# A minibinder for a pyridoxamine 5'-phosphate oxidase domain protein

The target is a pyridoxamine 5'-phosphate oxidase N-terminal domain-containing protein from Actinomycetes.

Target sequence: MTRMGAENFVALTTFKRDGSAVSVPMWIARDDDRLVVWTPADSWKVKRVRRDPRVEMRPCSRTGKFAAGAPVLKGTAAVIDEPGYVSRAAALIKNKYGLQFRVITLLEALLAGGRKPRVALQISPSE

Starting binder, the first parent sequence: QPGDSLADDLQFIAVATLATALFLARGEKPPEPPPGGDGDEDEDKYFSYDADSMYLQARRYLRAQ

The two are predicted to dock like this:
């Protein structure tokens, strides 16, 4: 679990109601023995996780490309909307991604007319 | 690695900024999910404000121009 947090990007897989998978490249950070994703509260990955907390993670490029034999980690995600933890998640992501985080949040403010409310996905291993 | 290559960071920023500028200049909005959606559609179809999703969607938008 903790080594996945050192990857630049992780394809996060969540599941639709019919069991089929949706995978998107995500920024990932380590929080002790768990991983954290910081994502808009109204995103569909959050709705999927609330319904089915199973997730899979695989290291990927920024565009979602895998190396052959890239490992898949299975885990369970909890949606956390408590403001103190969401701020901690944002800080972990900001510390890891630096300037990219600052630019992307500025562009979000421009496109959305303000910053979108966020939640944390706290991921624990099921391996 | 994040922060290891200024060129990779700049490319990411340039792509996202250009797409944002075009959306704003044209008065267009990114294709966002309908309100009330329950997560049974693929996010690839809709714009997400996660950083790498923004990058991928920005590339798709620019390629379609």
């Amino acid at each position: 679990m903790t080594r996945m947090g050192a990857e630049n990007f992780v394809a996060l897989t969540t599941f639709k109601r019919d069991g089929s998978a949706v995978s998107v490249p995500m920024w990932i950070a380590r929080d002790d023995d768990r991983l954290v994703v910081w994502t808009p509260a109204d995103s569909w990955k959050v709705k999927r996780v609330r319904r089915d907390p199973r997730v899979e993670m695989r290291p990927c490029s920024r565009t979602g490309k895998f190396a052959a034999g890239a490992p898949v980690l299975k885990g369970t995600a909890a949606v956390i909307d408590e403001p103190g933890y969401v701020s901690r998640a944002a800080a972990l992501i900001k510390n890891k991604y630096g300037l990219q985080f600052r630019v992307i949040t500025l562009l979000e403010a421009l496109l959305a007319g303000g910053r979108k409310p966020r939640v944390a996905l706290q991921i624990s291993p099921s391996e | 690695q994040p922060g290891d290559s200024l060129a990779d960071d700049l490319q990411f920023i340039a792509v996202a900024t250009l797409a944002t500028a075009l959306f704003l200049a044209r008065g267009e909005k990114p294709p966002e999910p309908p309100p009330g959606g329950d997560g049974d559609e693929d996010e690839d179809k809709y714009f997400s404000y996660d950083a790498d999703s923004m990058y991928l969607q920005a590339r798709r938008y620019l390629r379609a121009q």

All structures and binding outcomes here are computed rather than measured.

## The binder's helices and neighbouring loops

Is complex formation predicted to be favoured or disfavoured by changing proline 2 to arginine and tyrosine 55 to phenylalanine? Neither, so the parent sequence stays. Binder position 2 loses its contact with target Tyr97, while Phe55 rests against target Arg62 as tyrosine does. The hydroxyl appears dispensable.

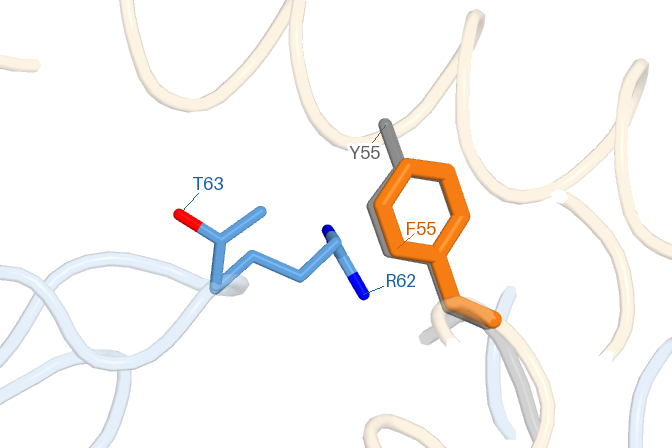
Tyrosine 55 to phenylalanine near target Arg62 and Thr63, with the old side chain gray, the new one orange and target residues blue. In every panel, a dashed line is a polar contact in that particular model; the text counts only contacts that most of the models share.

Would a variant changing glutamate 41 to isoleucine, alanine 51 to proline and aspartate 52 to glycine be preferred over the parent sequence? Yes, it is predicted to bind better and becomes the parent sequence. Binder Ile41 keeps the contacts with target Trp44 and Arg48, and Pro51 reaches target Glu108 as well as Trp27 and Ile104. Gly52 gives up a salt bridge to target Arg62 but removes a charge from beside the target's nonpolar Phe9 and Pro25. That may help, though this trial cannot separate the changes.

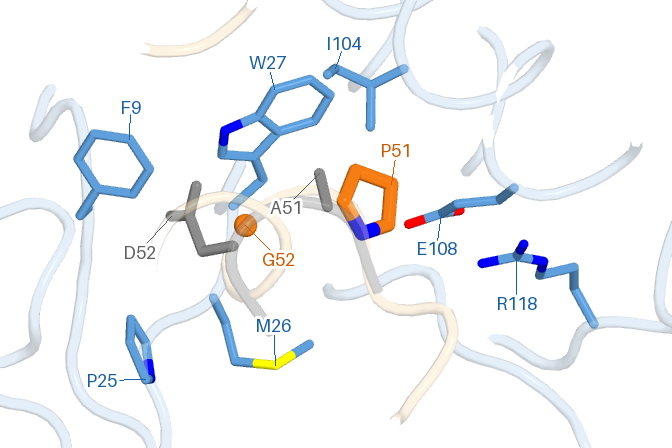
Alanine 51 to proline and aspartate 52 to glycine near target Phe9, Pro25, Trp27 and Ile104.

Is a variant changing proline 35 to tyrosine, tyrosine 49 to lysine and leucine 56 to aspartate a poorer binder? Yes, it is predicted to be far poorer and is dropped. It has no reliable modelled placement, so only the old contacts offer clues. Binder Pro35 merely grazes the target, but Tyr49 lies against target Glu108, Leu111, Ala112 and Lys116, and Leu56 against target Pro25 and Thr63. Charged replacements plausibly disrupt this packing.

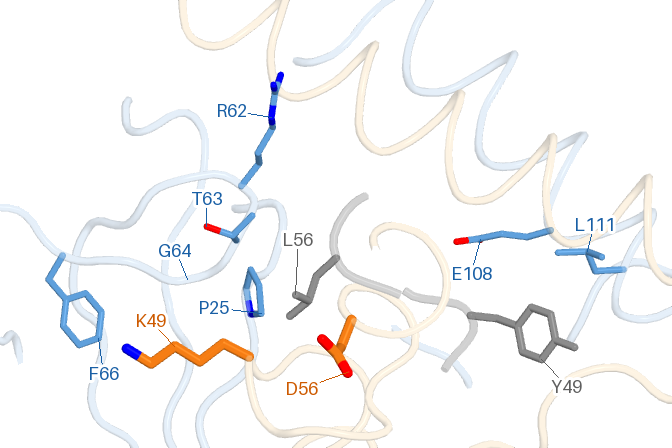
Tyrosine 49 to lysine and leucine 56 to aspartate, overlaid on the parent's pose, near target Pro25, Thr63, Glu108 and Leu111.

If we changed phenylalanine 23 to glutamate, tyrosine 49 to valine and tyrosine 55 to glutamate, would binding suffer? Yes, predicted binding suffers greatly, and the parent sequence stays. Binder Phe23 and Tyr49 normally touch target Leu111, and Tyr55 touches target Arg62. The new arrangement is uncertain, but losing these rings probably removes useful packing surface.

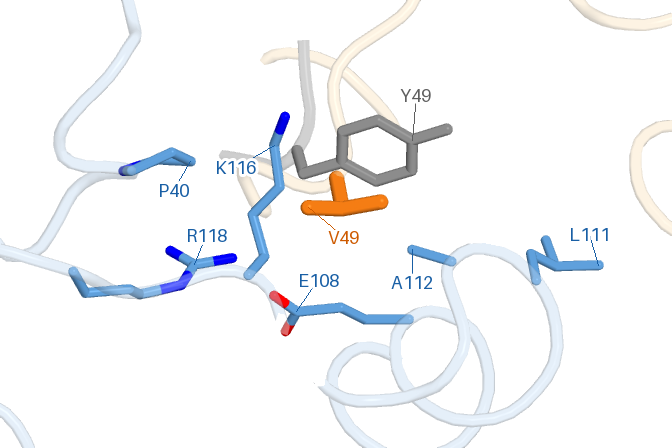
Tyrosine 49 to valine near target Glu108, Leu111, Ala112 and Lys116.

## The long loop facing target Trp44 and Arg17

Does changing proline 33 to glutamine favour or disfavour the complex? The prediction disfavours it, and proline stays. Both binder residues touch target Trp44, so the contacts do not explain the loss. Proline's rigidity may help shape the loop.

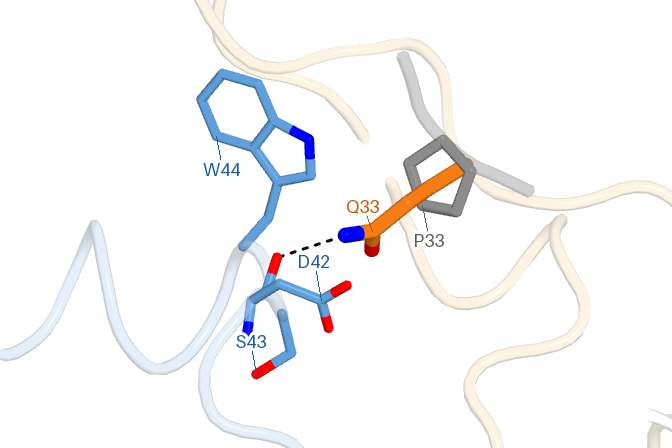
Proline 33 to glutamine near target Trp44.

Would the aspartate 40 to asparagine variant be preferred for engaging the target? No, the parent sequence is predicted to bind better. Binder Asn40 keeps the hydrogen bond to the backbone of target Arg17 but loses the salt bridges to target Arg17 and Arg51. Because the side chains are similar in shape, charge is the likely difference.

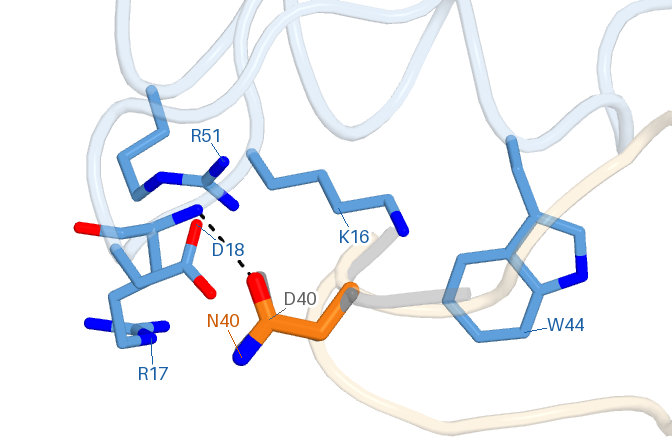
Aspartate 40 to asparagine near target Lys16, Arg17 and Arg51.

## The second helix beside target Pro25

Is the serine 53 to threonine variant a poorer binder than the parent sequence? Yes, it is modelled as poorer, so serine stays. Binder Ser53 hydrogen-bonds to the backbone of target Pro25, whereas Thr53 only brushes target Val24 and Pro25. The added methyl group may prevent a close approach.

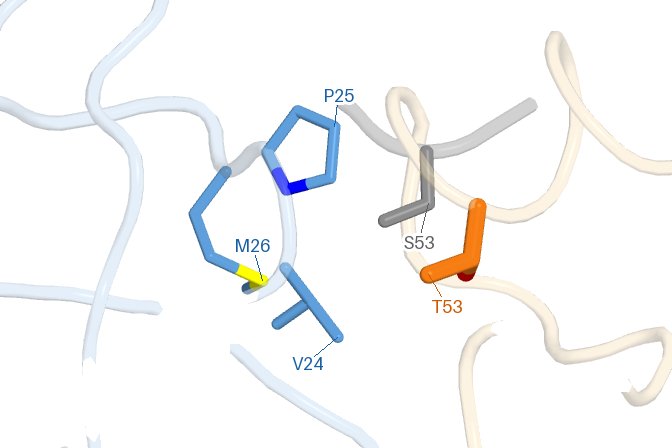
Serine 53 to threonine near target Val24, Pro25 and Met26.

If we changed glycine 52 to leucine, would binding suffer? No, predicted binding improves greatly, giving a new parent sequence. Binder Gly52 scarcely reaches target Phe9, Pro25, Met26 and Trp27, while leucine nestles against them all. This single change suggests that the patch rewards nonpolar bulk, which neither glycine nor the original aspartate offers.

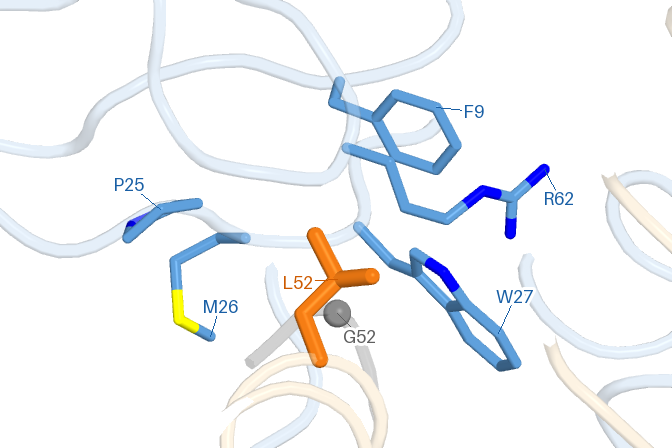
Glycine 52 to leucine near target Phe9, Pro25, Met26 and Trp27.

## The long loop and its flanking helices

Is complex formation favoured or disfavoured by changing glycine 37 to tryptophan and arginine 59 to serine? It is strongly disfavoured in the prediction, and neither change is kept. Binder Trp37 gains contact with target Trp44, which glycine only skims, while Ser59 loses arginine's contact with target Thr63. Either that loss or excess bulk in the loop could be responsible.

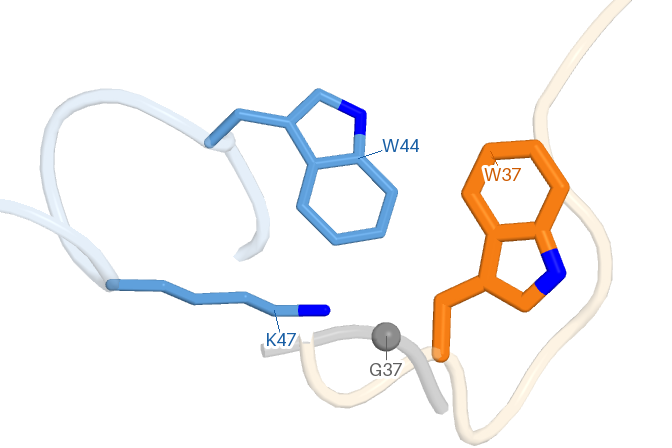
Glycine 37 to tryptophan near target Trp44 and Lys47.

Would a variant changing glycine 37 to alanine and glycine 39 to aspartate be preferred? Yes, it is expected to bind better and becomes the parent sequence. Binder Ala37 meets target Trp44 with just a methyl group. Where Gly39 offers a backbone hydrogen bond to target Arg48, Asp39 forms salt bridges with target Arg48 and Arg51. It also lies against target Lys16 and Arg17, hydrogen-bonding to the latter's backbone. An acid seems well suited to this basic cluster, although either change may contribute.

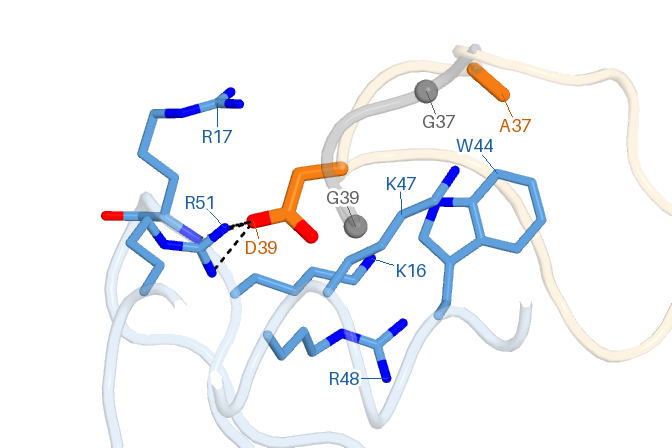
Glycine 37 to alanine and glycine 39 to aspartate near target Arg17, Trp44, Arg48 and Arg51.

Does changing leucine 24 to tryptophan and isoleucine 41 to methionine make a poorer binder? Yes, a far poorer one by prediction, so the parent sequence stays. Binder Met41 preserves contact with target Trp44, but Trp24 loses leucine's contact with target Leu111 and hardly reaches neighbouring Leu110. This points tentatively to a poor fit at position 24.

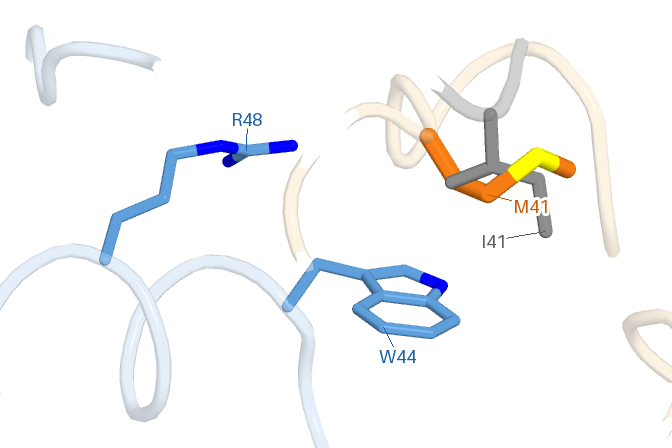
Isoleucine 41 to methionine near target Trp44 and Arg48.

If we changed aspartate 39 to glutamate and methionine 54 to glutamate, would binding suffer? Yes, predicted binding falls sharply, and both changes are dropped. The variant cannot be placed with confidence. Binder Met54 sits against target Ile104, Leu107 and Glu108, so glutamate there would probably face nonpolar groups and a like charge. The longer acid at binder position 39 might also misalign its salt bridges.

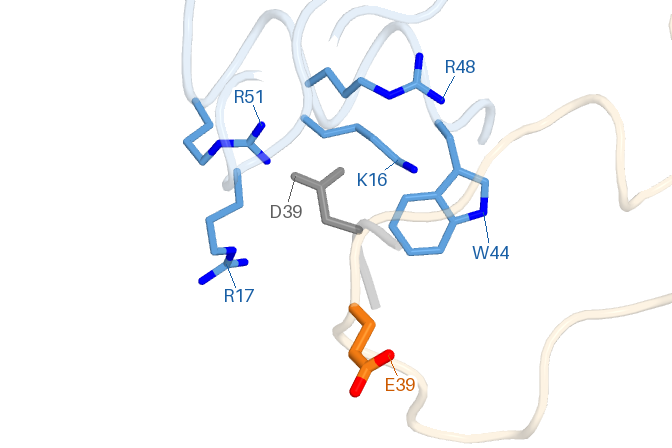
Aspartate 39 to glutamate near target Arg17, Arg48 and Arg51.

Is the complex favoured or disfavoured by changing proline 51 to isoleucine and tyrosine 55 to glutamine? It is predicted to be strongly disfavoured, and the parent sequence stays. Binder Pro51 adjoins target Trp27 and Ile104, and Tyr55 adjoins target Arg62, but the replacements give no dependable structure of the complex. Isoleucine may fit poorly at the helix start, or position 55 may need a ring, consistent with its tolerance of phenylalanine.

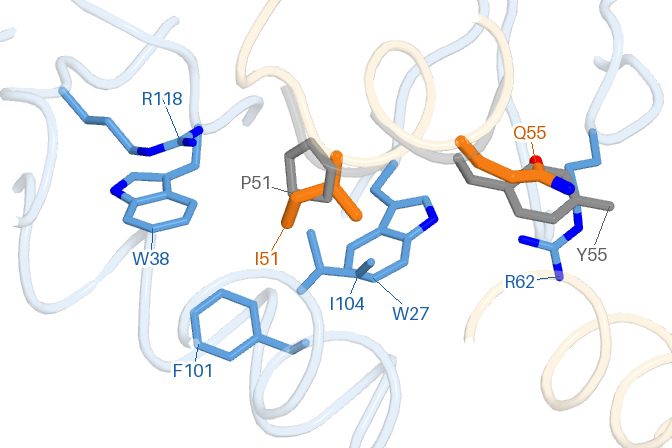
Proline 51 to isoleucine and tyrosine 55 to glutamine near target Trp27, Arg62 and Ile104.

## The binder's acidic side chains and their surroundings

Would a variant changing aspartate 9 to glutamate, glutamate 43 to aspartate and aspartate 50 to threonine be preferred? No, the parent sequence is predicted to bind far better. Binder Glu9 touches target Gln100 without the former hydrogen bond, and Asp43 retains the salt bridge to target Arg48. Thr50 stays against target Met26 but loses both the hydrogen bond to target Thr39 and the salt bridge to target Lys45. Position 50 is the likeliest cause, though it is not tested alone.

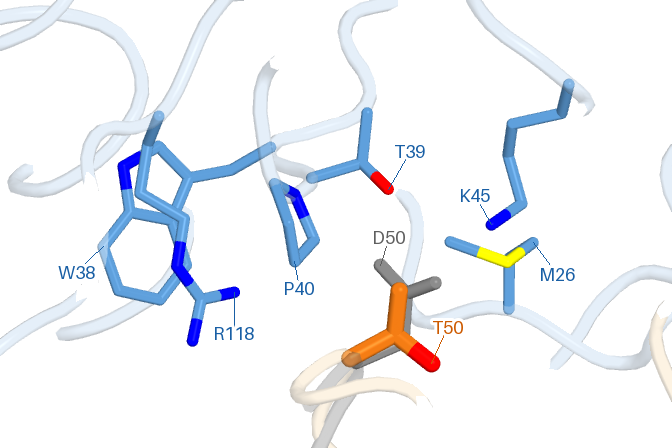
Aspartate 50 to threonine near target Met26, Thr39 and Lys45.

Is a variant changing aspartate 9 to glutamine and isoleucine 41 to glutamate a poorer binder? No, it is modelled as about equivalent, and the parent sequence stays. Binder Gln9 trades the hydrogen bond to target Gln100 for simple contact, and Glu41 touches target Trp44 as isoleucine does. Neither that bond nor isoleucine seems essential.

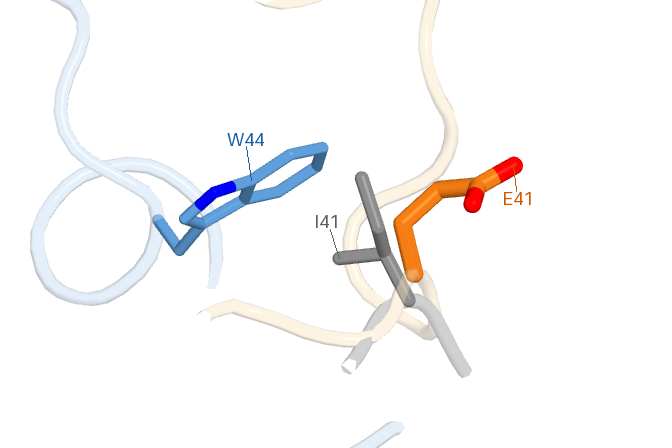
Isoleucine 41 to glutamate near target Trp44.

If we changed glutamate 32 to tyrosine and proline 34 to leucine, would binding suffer? Yes, computed binding suffers greatly, and neither change is kept. Binder Tyr32 forfeits the salt bridge to target Lys116, and Leu34 loses proline's faint contact with target Trp44. Binder Leu24 and Lys29 also part from target Leu111, suggesting a wider shift around the loop.

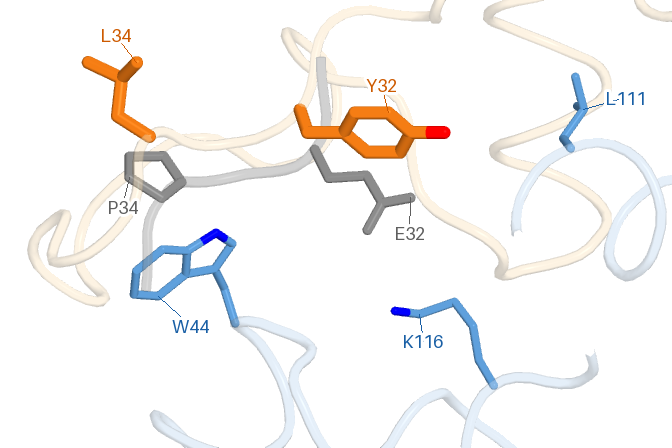
Glutamate 32 to tyrosine and proline 34 to leucine near target Trp44, Leu111 and Lys116.

## The whole interface

The best design carries glycine 37 to alanine, glycine 39 to aspartate, glutamate 41 to isoleucine, alanine 51 to proline and aspartate 52 to leucine. It is predicted to bind far better than the start, with a confidently modelled interface.

Final sequence: QPGDSLADDLQFIAVATLATALFLARGEKPPEPPPGADDDIDEDKYFSYDPLSMYLQARRYLRAQ

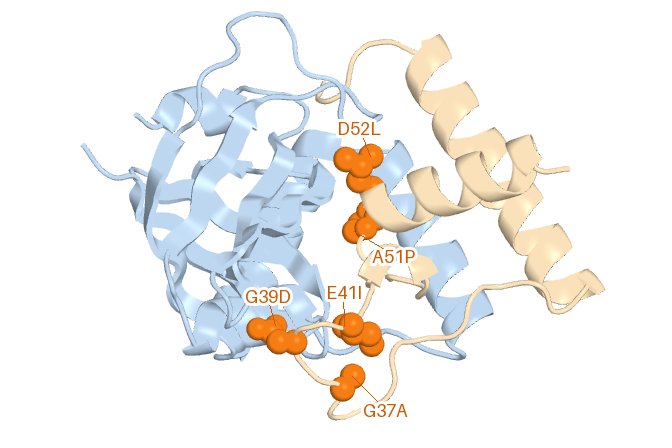
The final complex, with the target pale blue, the binder pale orange and side chains that differ from the start as orange spheres.

The predictions most clearly favour a nonpolar side chain such as leucine at binder position 52, against target Phe9, Pro25, Met26 and Trp27. Single changes also support keeping the binder's small Ser53, rigid Pro33 and acidic Asp40, although Asp40 is tested before Asp39 takes up the same basic patch.

Grouped changes give less certain support to acids at binder positions 32, 39 and 50, facing target lysines and arginines, and to a small residue at 37. They also favour keeping the binder's Pro51, aromatic rings at 23, 49 and 55, and nonpolar Leu24 and Met54. Designs are predicted to fare best when they avoid putting charges on these packing surfaces, removing the loop's salt bridges or placing tryptophan at binder positions 24 and 37.